Minibinder edits against a putative DNA-binding protein from Micromonosporaceae

The target was a putative DNA-binding protein from Micromonosporaceae.

Target sequence: MVADISVSLDGYVTGPHPGLDNGLGDGGEPLHTWAFAGDAVDREILVAGTEATGVVVMGRRLFDIIDGPRGWNDEVGYGAEQAAQPPLLVVTRTPPDRARLADRTTFVVDGIRSAVAKAVAMAGERAVVIMGGGQTVRTAVEAGVVDELHLHLAPLLLGGGTPLWGGGTAPRRLRQIHVRPSATATHLTYRVD

Starting binder sequence: SPEVERRVKELIAEVREMLKKGIILKFQLNFMISALRQNPNPRAIKLIEEGIRENKERFRASQ

Backbone model:
Amino acid sequence: MVADISVSLDGYVTGPHPGLDNGLGDGGEPLHTWAFAGDAVDREILVAGTEATGVVVMGRRLFDIIDGPRGWNDEVGYGAEQAAQPPLLVVTRTPPDRARLADRTTFVVDGIRSAVAKAVAMAGERAVVIMGGGQTVRTAVEAGVVDELHLHLAPLLLGGGTPLWGGGTAPRRLRQIHVRPSATATHLTYRVD
Amino acid sequence: SPEVERRVKELIAEVREMLKKGIILKFQLNFMISALRQNPNPRAIKLIEEGIRENKERFRASQ
Repeated sequence: MVADISVSLDGYVTGPHPGLDNGLGDGGEPLHTWAFAGDAVDREILVAGTEATGVVVMGRRLFDIIDGPRGWNDEVGYGAEQAAQPPLLVVTRTPPDRARLADRTTFVVDGIRSAVAKAVAMAGERAVVIMGGGQTVRTAVEAGVVDELHLHLAPLLLGGGTPLWGGGTAPRRLRQIHVRPSATATHLTYRVD
Repeated sequence: SPEVERRVKELIAEVREMLKKGIILKFQLNFMISALRQNPNPRAIKLIEEGIRENKERFRASQ
């Protein structure tokens, strides 16, 4: 299973105050420049990732952003350029009463391990990809359910926001599998032991 | 801000024309529109304007 997320050089996945009209937080917009700047390496990484993905897993905060009126739809969102966008699986203790994306979303209330098991069953031969937020990725790594980290390291210092890794995280060794630099990001693949 | 909203609408129309002309690919359109809609602010506008310029330059150089 893959965790796939863009991150600043100083370890943040959003700037401060992320929300419905501020999806990447204050100053976080350049976290995603690599997805539209047109660099050939970035295109290869994005296309390969979206084509391999069978299910997208996320936490409640990220879901609320993409379910909002300016979020994902048939034109906009992960995999929107494909014939069918991948189904969503949202890990939350408190599923929403209503959701605009409900028809393609499964809510799991009993934790990340249960969510990943369900996502694997849904994805079949394709990948299960956790895209965030930062707490959901961190929880999944700590639970031992992440096989690979796919990080898109933006040339950006945010100075604050949603951290990918916390100060209380136990030391963990990673194996570096692949590094692909582009004009707009460094794409890192690590295996999680 | 009405000015930001107008500029966002203008840029979305422009990136759709760029797709029709082959200057950008569909996944770039996806992310450019997403950035403008989810972050309707001067910072996102500036980044998309820079992305438009860079893609037009790459396209011209490849002709």

Every structure here was a computed model of the binder with its target, and every outcome was predicted from those models rather than measured.

Round 1 took the starting binder as the template and changed F to I at position 31 and A to E at position 44. F31, in helix 2, had rested against target A35, F36 and L46, while A44, in helix 3, had grazed target E29. The predicted interaction lost strength against the template, which was retained. E44 formed a hydrogen bond to target H32, but I31 reached only target A35 and F36. The shorter side chain may have left this hydrophobic patch underfilled, though neither edit was tested alone.

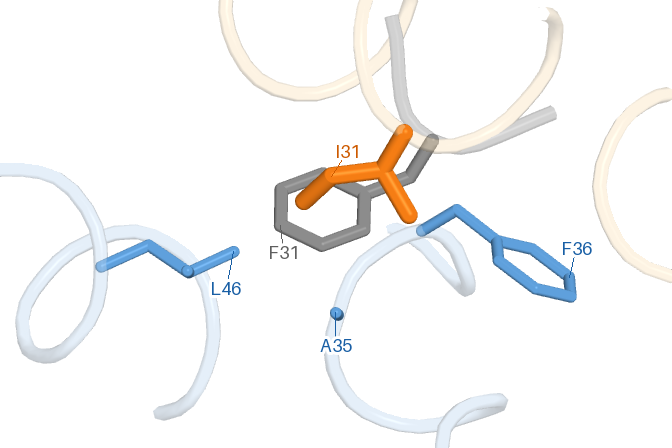
F to I at position 31, with the old side chain gray, the new one orange, and target A35, F36 and L46 blue. Throughout, dashed lines are the polar contacts of just the one model drawn; a bond that most other predictions lack is treated as absent in the text.

Round 2 changed L to K at position 29 and A to I at position 35, both in helix 2. L29 had only brushed target E75, and A35 had no consistent partner. The predicted verdict was a gain, and this variant became the template. K29 formed a salt bridge with target E75, and I35 settled against target F36. Binder R37 also picked up target P69 and R70. Either the charge pairing or the extra hydrophobic cover on the aromatic ring could have helped.

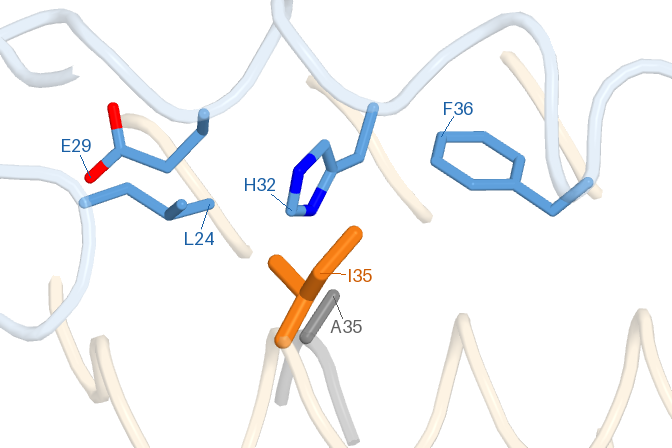
A to I at position 35, with target L24, E29, H32 and F36.

Round 3 changed M to K at position 32 and L to A at position 47. M32, in helix 2, had touched target F36, and L47, in helix 3, had covered target E29, P30 and F36. Predicted binding came out far weaker than for the template, and both edits were dropped. The variant could not be placed reliably, so there were no new contacts to read. Adding a charge beside target F36 while removing a leucine plausibly spoiled the nonpolar surroundings of that ring.

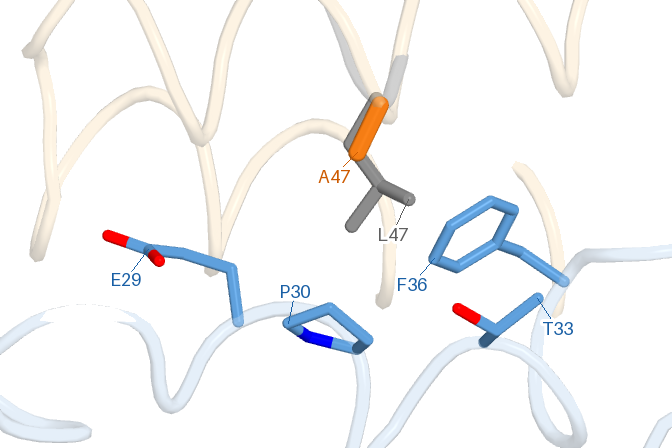
L to A at position 47, laid onto the template's pose, with target E29, P30, T33 and F36.

Round 4 changed K to Y at position 26 and Q to W at position 28, both in helix 2. K26 had leaned on target E81, and Q28 had touched target F36 and hydrogen-bonded to its backbone. The modelled interaction lost a great deal of strength, so the template stood. Y26 contacted target Q82 and A83 instead, and W28 lay against target F36, G38 and R43 without the backbone bond. Binder K29 also lost its salt bridge. The added aromatic surface apparently could not replace well-placed polar groups.

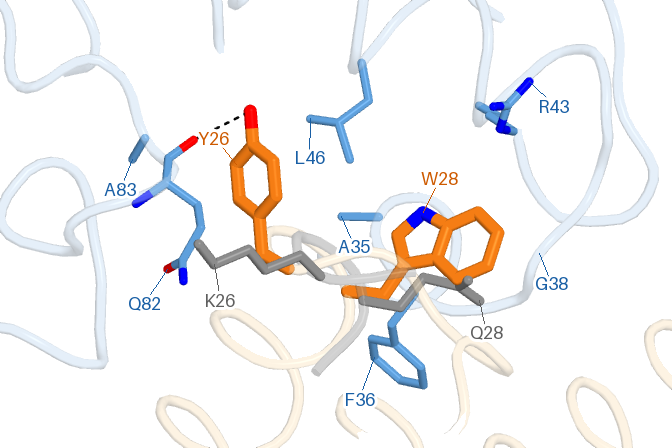
Q to W at position 28 and K to Y at position 26, with target F36, G38, R43, Q82 and A83.

Round 5 changed N to V at position 30, P to N at position 40 and E to M at position 54. N30, in helix 2, had touched target V76 and bonded to the backbone of target E75. Loop residue P40 had skimmed target D21 and R70, and E54, in helix 3, had skimmed target A37. The computed verdict was neutral, and the template stayed. V30 sat against target V76 and G77, N40 made a backbone hydrogen bond with target D21, and M54 remained peripheral. Binder N39 lost hydrogen bonds, so small gains and losses may have cancelled.

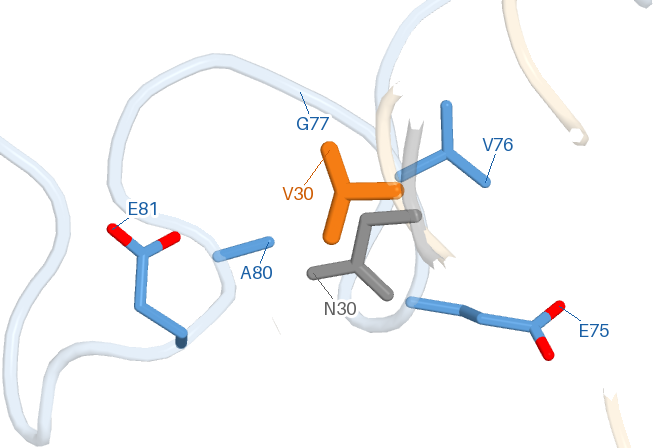
N to V at position 30, with target E75, V76, G77, A80 and E81.

Round 6 changed L to Q at position 25, R to S at position 37 and A to K at position 44. Loop residue L25 had rested on target R43, R37 in helix 2 had engaged target R70 and the P69 backbone, and A44 had hardly reached target E29. Binding was predicted to be far weaker than for the template, and nothing was kept. K44 made a salt bridge with target E29, but Q25 scarcely met the target, and S37 made only a backbone hydrogen bond to target R70. Binder Q38 and N39 let go of target N22. These losses probably outweighed the new charge pair.

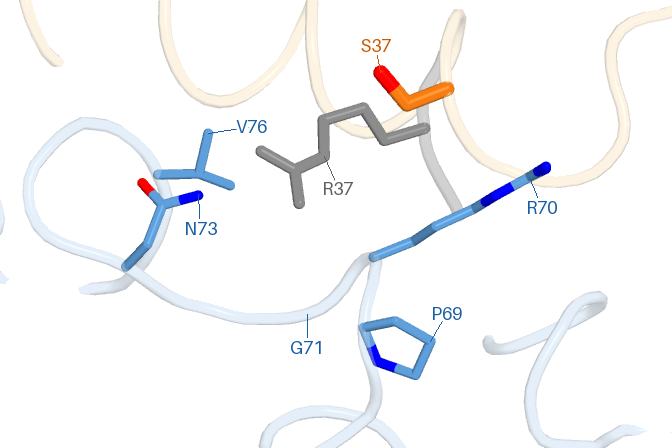
R to S at position 37, with target P69, R70 and G71.

Round 7 changed R to V at position 16 and E to F at position 54. R16, in helix 1, had formed a salt bridge with target E75, while E54 had sat at the fringe near target A37. The predicted interaction lost strength, leaving the template in place. V16 had no lasting contact, and F54 still only grazed target A37. Losing the salt bridge with nothing in return was the likeliest cause.

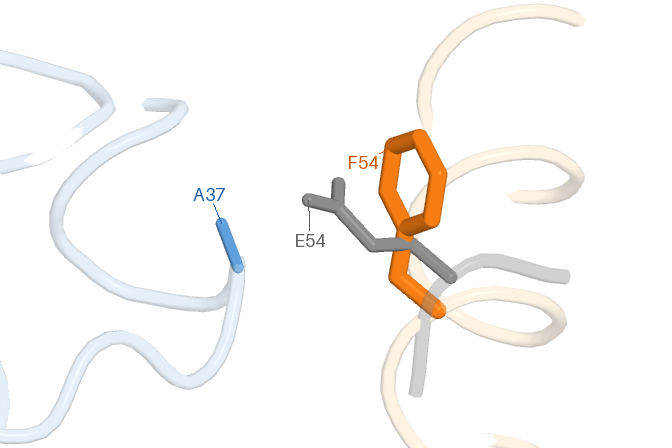
E to F at position 54, with target A37.

Round 8 changed L to Y at position 25 and A to Y at position 44. L25 had lain against target R43, and A44 had been just within reach of target E29. The predicted verdict was a large loss, and both edits were discarded. Y25 still touched target R43, and Y44 pressed on target L24 and E29. As in round 6, binder Q38 and N39 lost target N22, suggesting that a long side chain at 44 might disturb the neighbouring loop contacts. Both rounds also edited position 25, so the cause stayed uncertain.

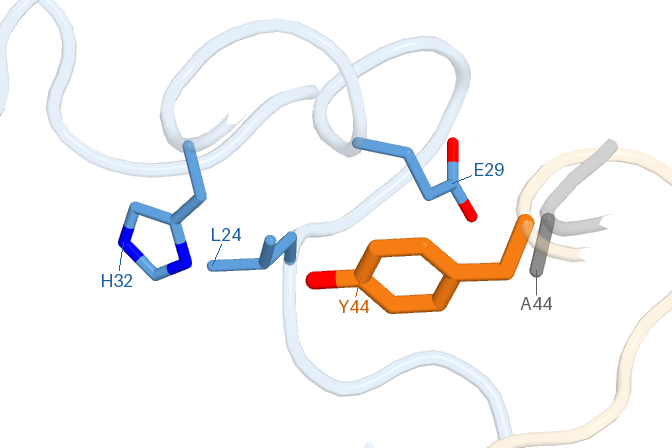
A to Y at position 44, with target L24, E29 and H32.

Round 9 changed F to I at position 27 and R to K at position 58. F27, in helix 2, had touched target R43, L46, V47 and E81, and R58, in helix 3, had met target G38 and the A37 backbone. Predicted binding came out stronger, and this variant became the template. I27 fitted against target L46, T50 and E81, while K58 preserved the arginine's contacts. Target R43 gained hydrogen bonds to binder N55 and the I23 backbone, so the benefit may have come from a local rearrangement.

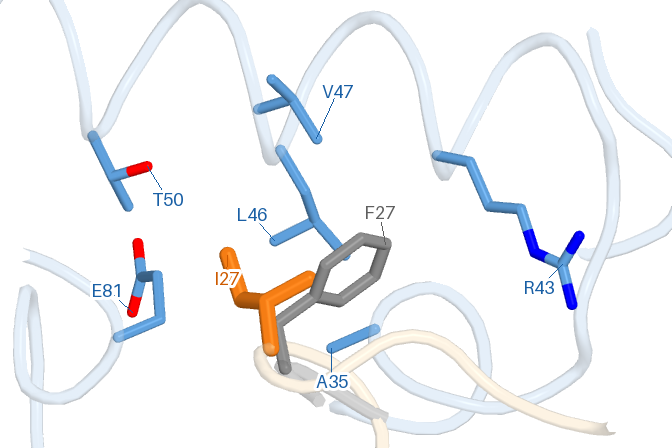
F to I at position 27, with target R43, L46, V47, T50 and E81.

Round 10 changed S to G at position 34 and K to R at position 58. S34, in helix 2, had brushed target V76, and K58 had contacted target A37 and G38. The modelled interaction roughly kept the strength of the template, which was retained. Both new residues made the same contacts as the old ones. Position 34 seemed to contribute little, and either basic side chain appeared able to donate the hydrogen bond from 58.

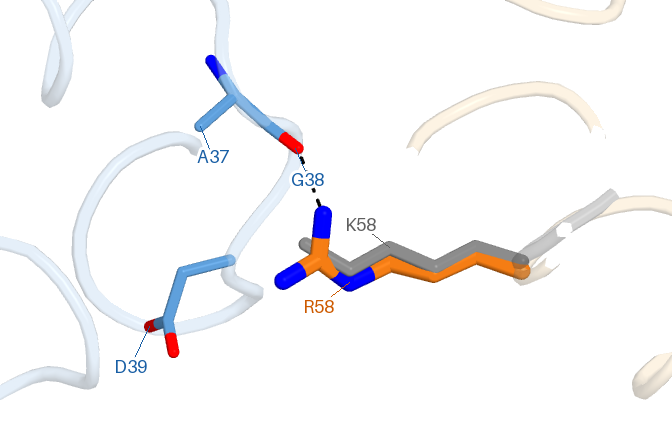
K to R at position 58, with target A37, G38 and D39.

Round 11 changed R to Y at position 43 and N to Y at position 55, both in helix 3. Binder R43 had lain along target D26 and G27 and formed a salt bridge with target E29. N55 had hydrogen-bonded to the target's own R43 and its F36 backbone. The computed verdict was a loss, so the template held. Y43 touched target G27, E29 and P30 but offered no charge, and Y55 bonded to the backbone of target F36 and G38. Binder Q28 lost its hydrogen bonds to target F36 and R43. That and the missing salt bridge were both plausible costs.

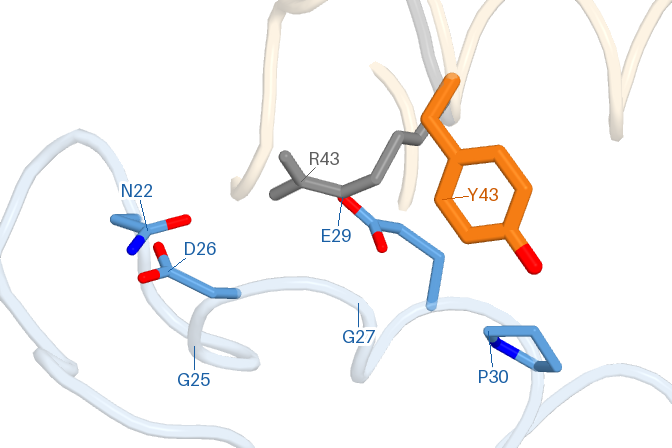
R to Y at position 43, with target D26, G27, E29 and P30.

Round 12 changed N to I at position 30 and R to T at position 43. In this template, N30 had touched target V76 and hydrogen-bonded to target E81, and binder R43 had paired with target E29. Predicted binding came out far weaker, and the edits were dropped. I30 spread over target V76, G77, A80 and Q82, while T43 merely touched target E29. Since a variant with valine at 30 had been tolerated, the lost charge at 43 was the stronger suspect.

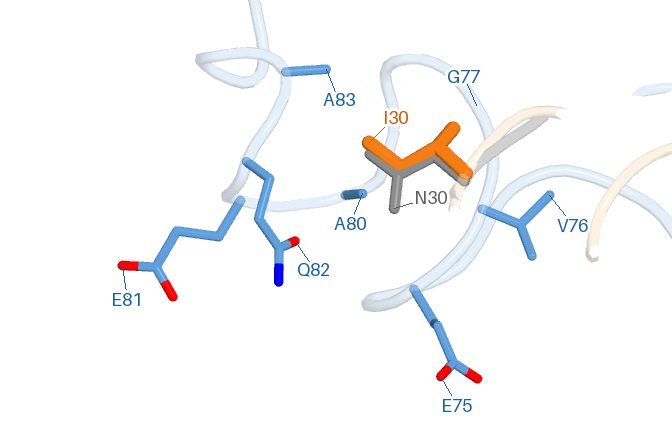
N to I at position 30, with target V76, G77, A80, E81 and Q82.

Round 13 changed F to G at position 31, R to Q at position 43 and E to Q at position 54. F31 had covered target A35 and L46, binder R43 had held target D26, G27 and E29, and E54 had grazed target A37. The predicted interaction lost much of its strength, and the template stayed. No trustworthy bound arrangement emerged, so contacts could not explain the result. Removing an aromatic anchor and a salt bridge together was probably costly, and glycine may also have loosened helix 2.

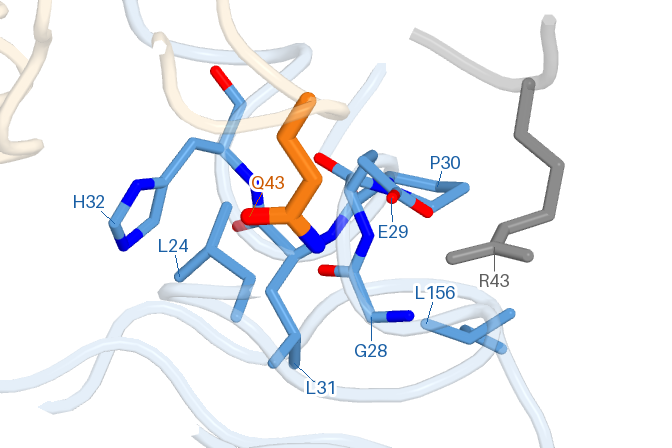
R to Q at position 43, laid onto the template's pose, with target L24, E29, P30 and H32.

Round 14 changed I to K at position 27, R to Y at position 37 and Q to W at position 38, all in helix 2. I27 had touched target L46, T50 and E81, R37 had rested on target R70, and Q38 had bonded to the backbone of target N22, G23 and R70. The predicted verdict was neutral, and nothing was carried forward. K27 lay across target L46, V47 and T50 and formed a salt bridge with target E81. Y37 stayed on target R70, while W38 kept the bonds to target N22 and G23 and added target L24 and I65. Lysine's long carbon chain probably stood in for a hydrophobic residue.

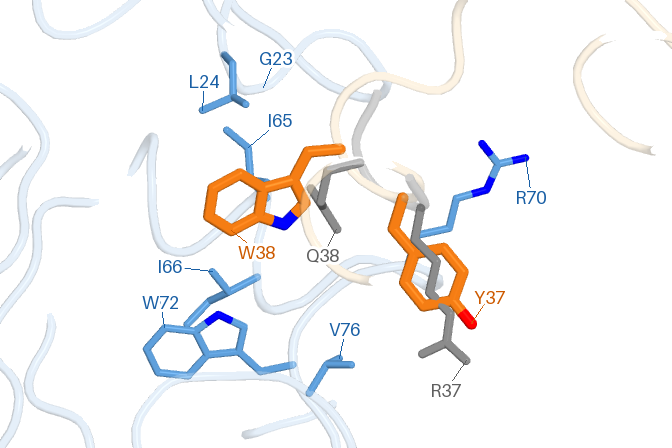
Q to W at position 38 and R to Y at position 37, with target G23, L24, I65 and R70.

Round 15 changed R to D at position 37 and L to Y at position 47. R37 had leaned on target R70, and L47 on target E29 and F36. Modelled binding came out weaker than for the template, which was kept. D37 touched target R70 without forming a salt bridge, and Y47 met target E29 and P30 but left F36. Uncovering part of that ring may have hurt, though the charge reversal at 37 could also have contributed.

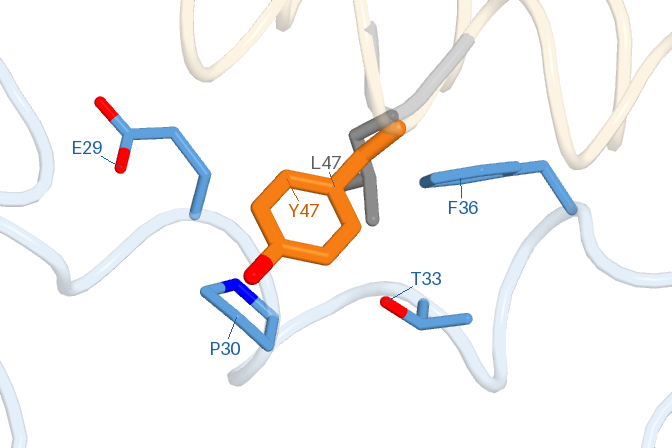
L to Y at position 47, with target E29, P30, T33 and F36.

Round 16 changed L to D at position 25, I to F at position 27 and S to G at position 34. L25 had rested on target R43, I27 on target L46, T50 and E81, and S34 had skimmed target V76. The predicted interaction gained strength over the template, and all three edits were kept. D25 formed a salt bridge with target R43, F27 spanned target L46, V47, T50, G79 and A80, and G34 remained marginal. Binder E5 also paired with target R70. The aspartate's charge match was an appealing explanation, since phenylalanine had been replaced during round 9's gain and glycine had featured in neutral round 10, but no variant isolated it.

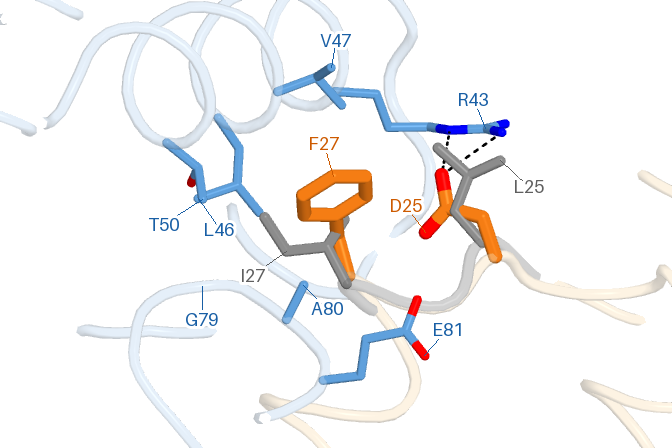
I to F at position 27 and L to D at position 25, with target R43, L46, V47, T50, G79 and A80.

The round 16 variant was the best overall, with a confidently modelled interface and far better predicted binding than the start. It differed from the start by D25, K29, G34, I35 and K58.

Final binder sequence: SPEVERRVKELIAEVREMLKKGIIDKFQKNFMIGILRQNPNPRAIKLIEEGIRENKEKFRASQ

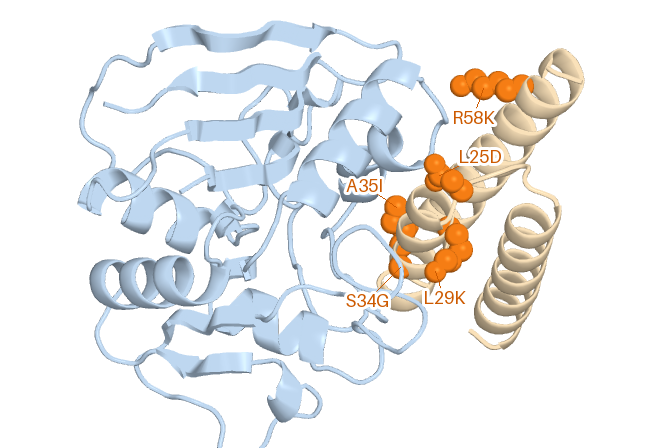
The whole final complex, with the target pale blue, the binder pale orange and the side chains that differ from the start as orange spheres.

Overall, the predictions favored a hydrophobic centre, with binder F31, M32, I35, L47 and I48 gathered around target F36. Position 27 suited a side chain with enough nonpolar surface to cover target L46 and T50, and phenylalanine, isoleucine and even lysine each served. Around that centre they favored complementary charges: aspartate at 25 for target R43, glutamate at 5 for target R70, arginine at 43 for target E29, basic residues at 16 and 29 near target E75, and lysine at 26 for target E81. Binder Q28, N55 and either lysine or arginine at 58 supplied hydrogen bonds to the backbone of target F36 and A37, while binder Q38 and N39 held the target loop around N22 and G23.

The predictions went against variants that shrank binder F31, replaced M32 or L47, removed the arginine at 16 or 43, put aromatics at 26 and 28, placed a short polar residue at 37, or enlarged A44. Positions 34 and 54 offered little contact with any residue tried. Because edits always came in groups, each of these single-position preferences remained an inference.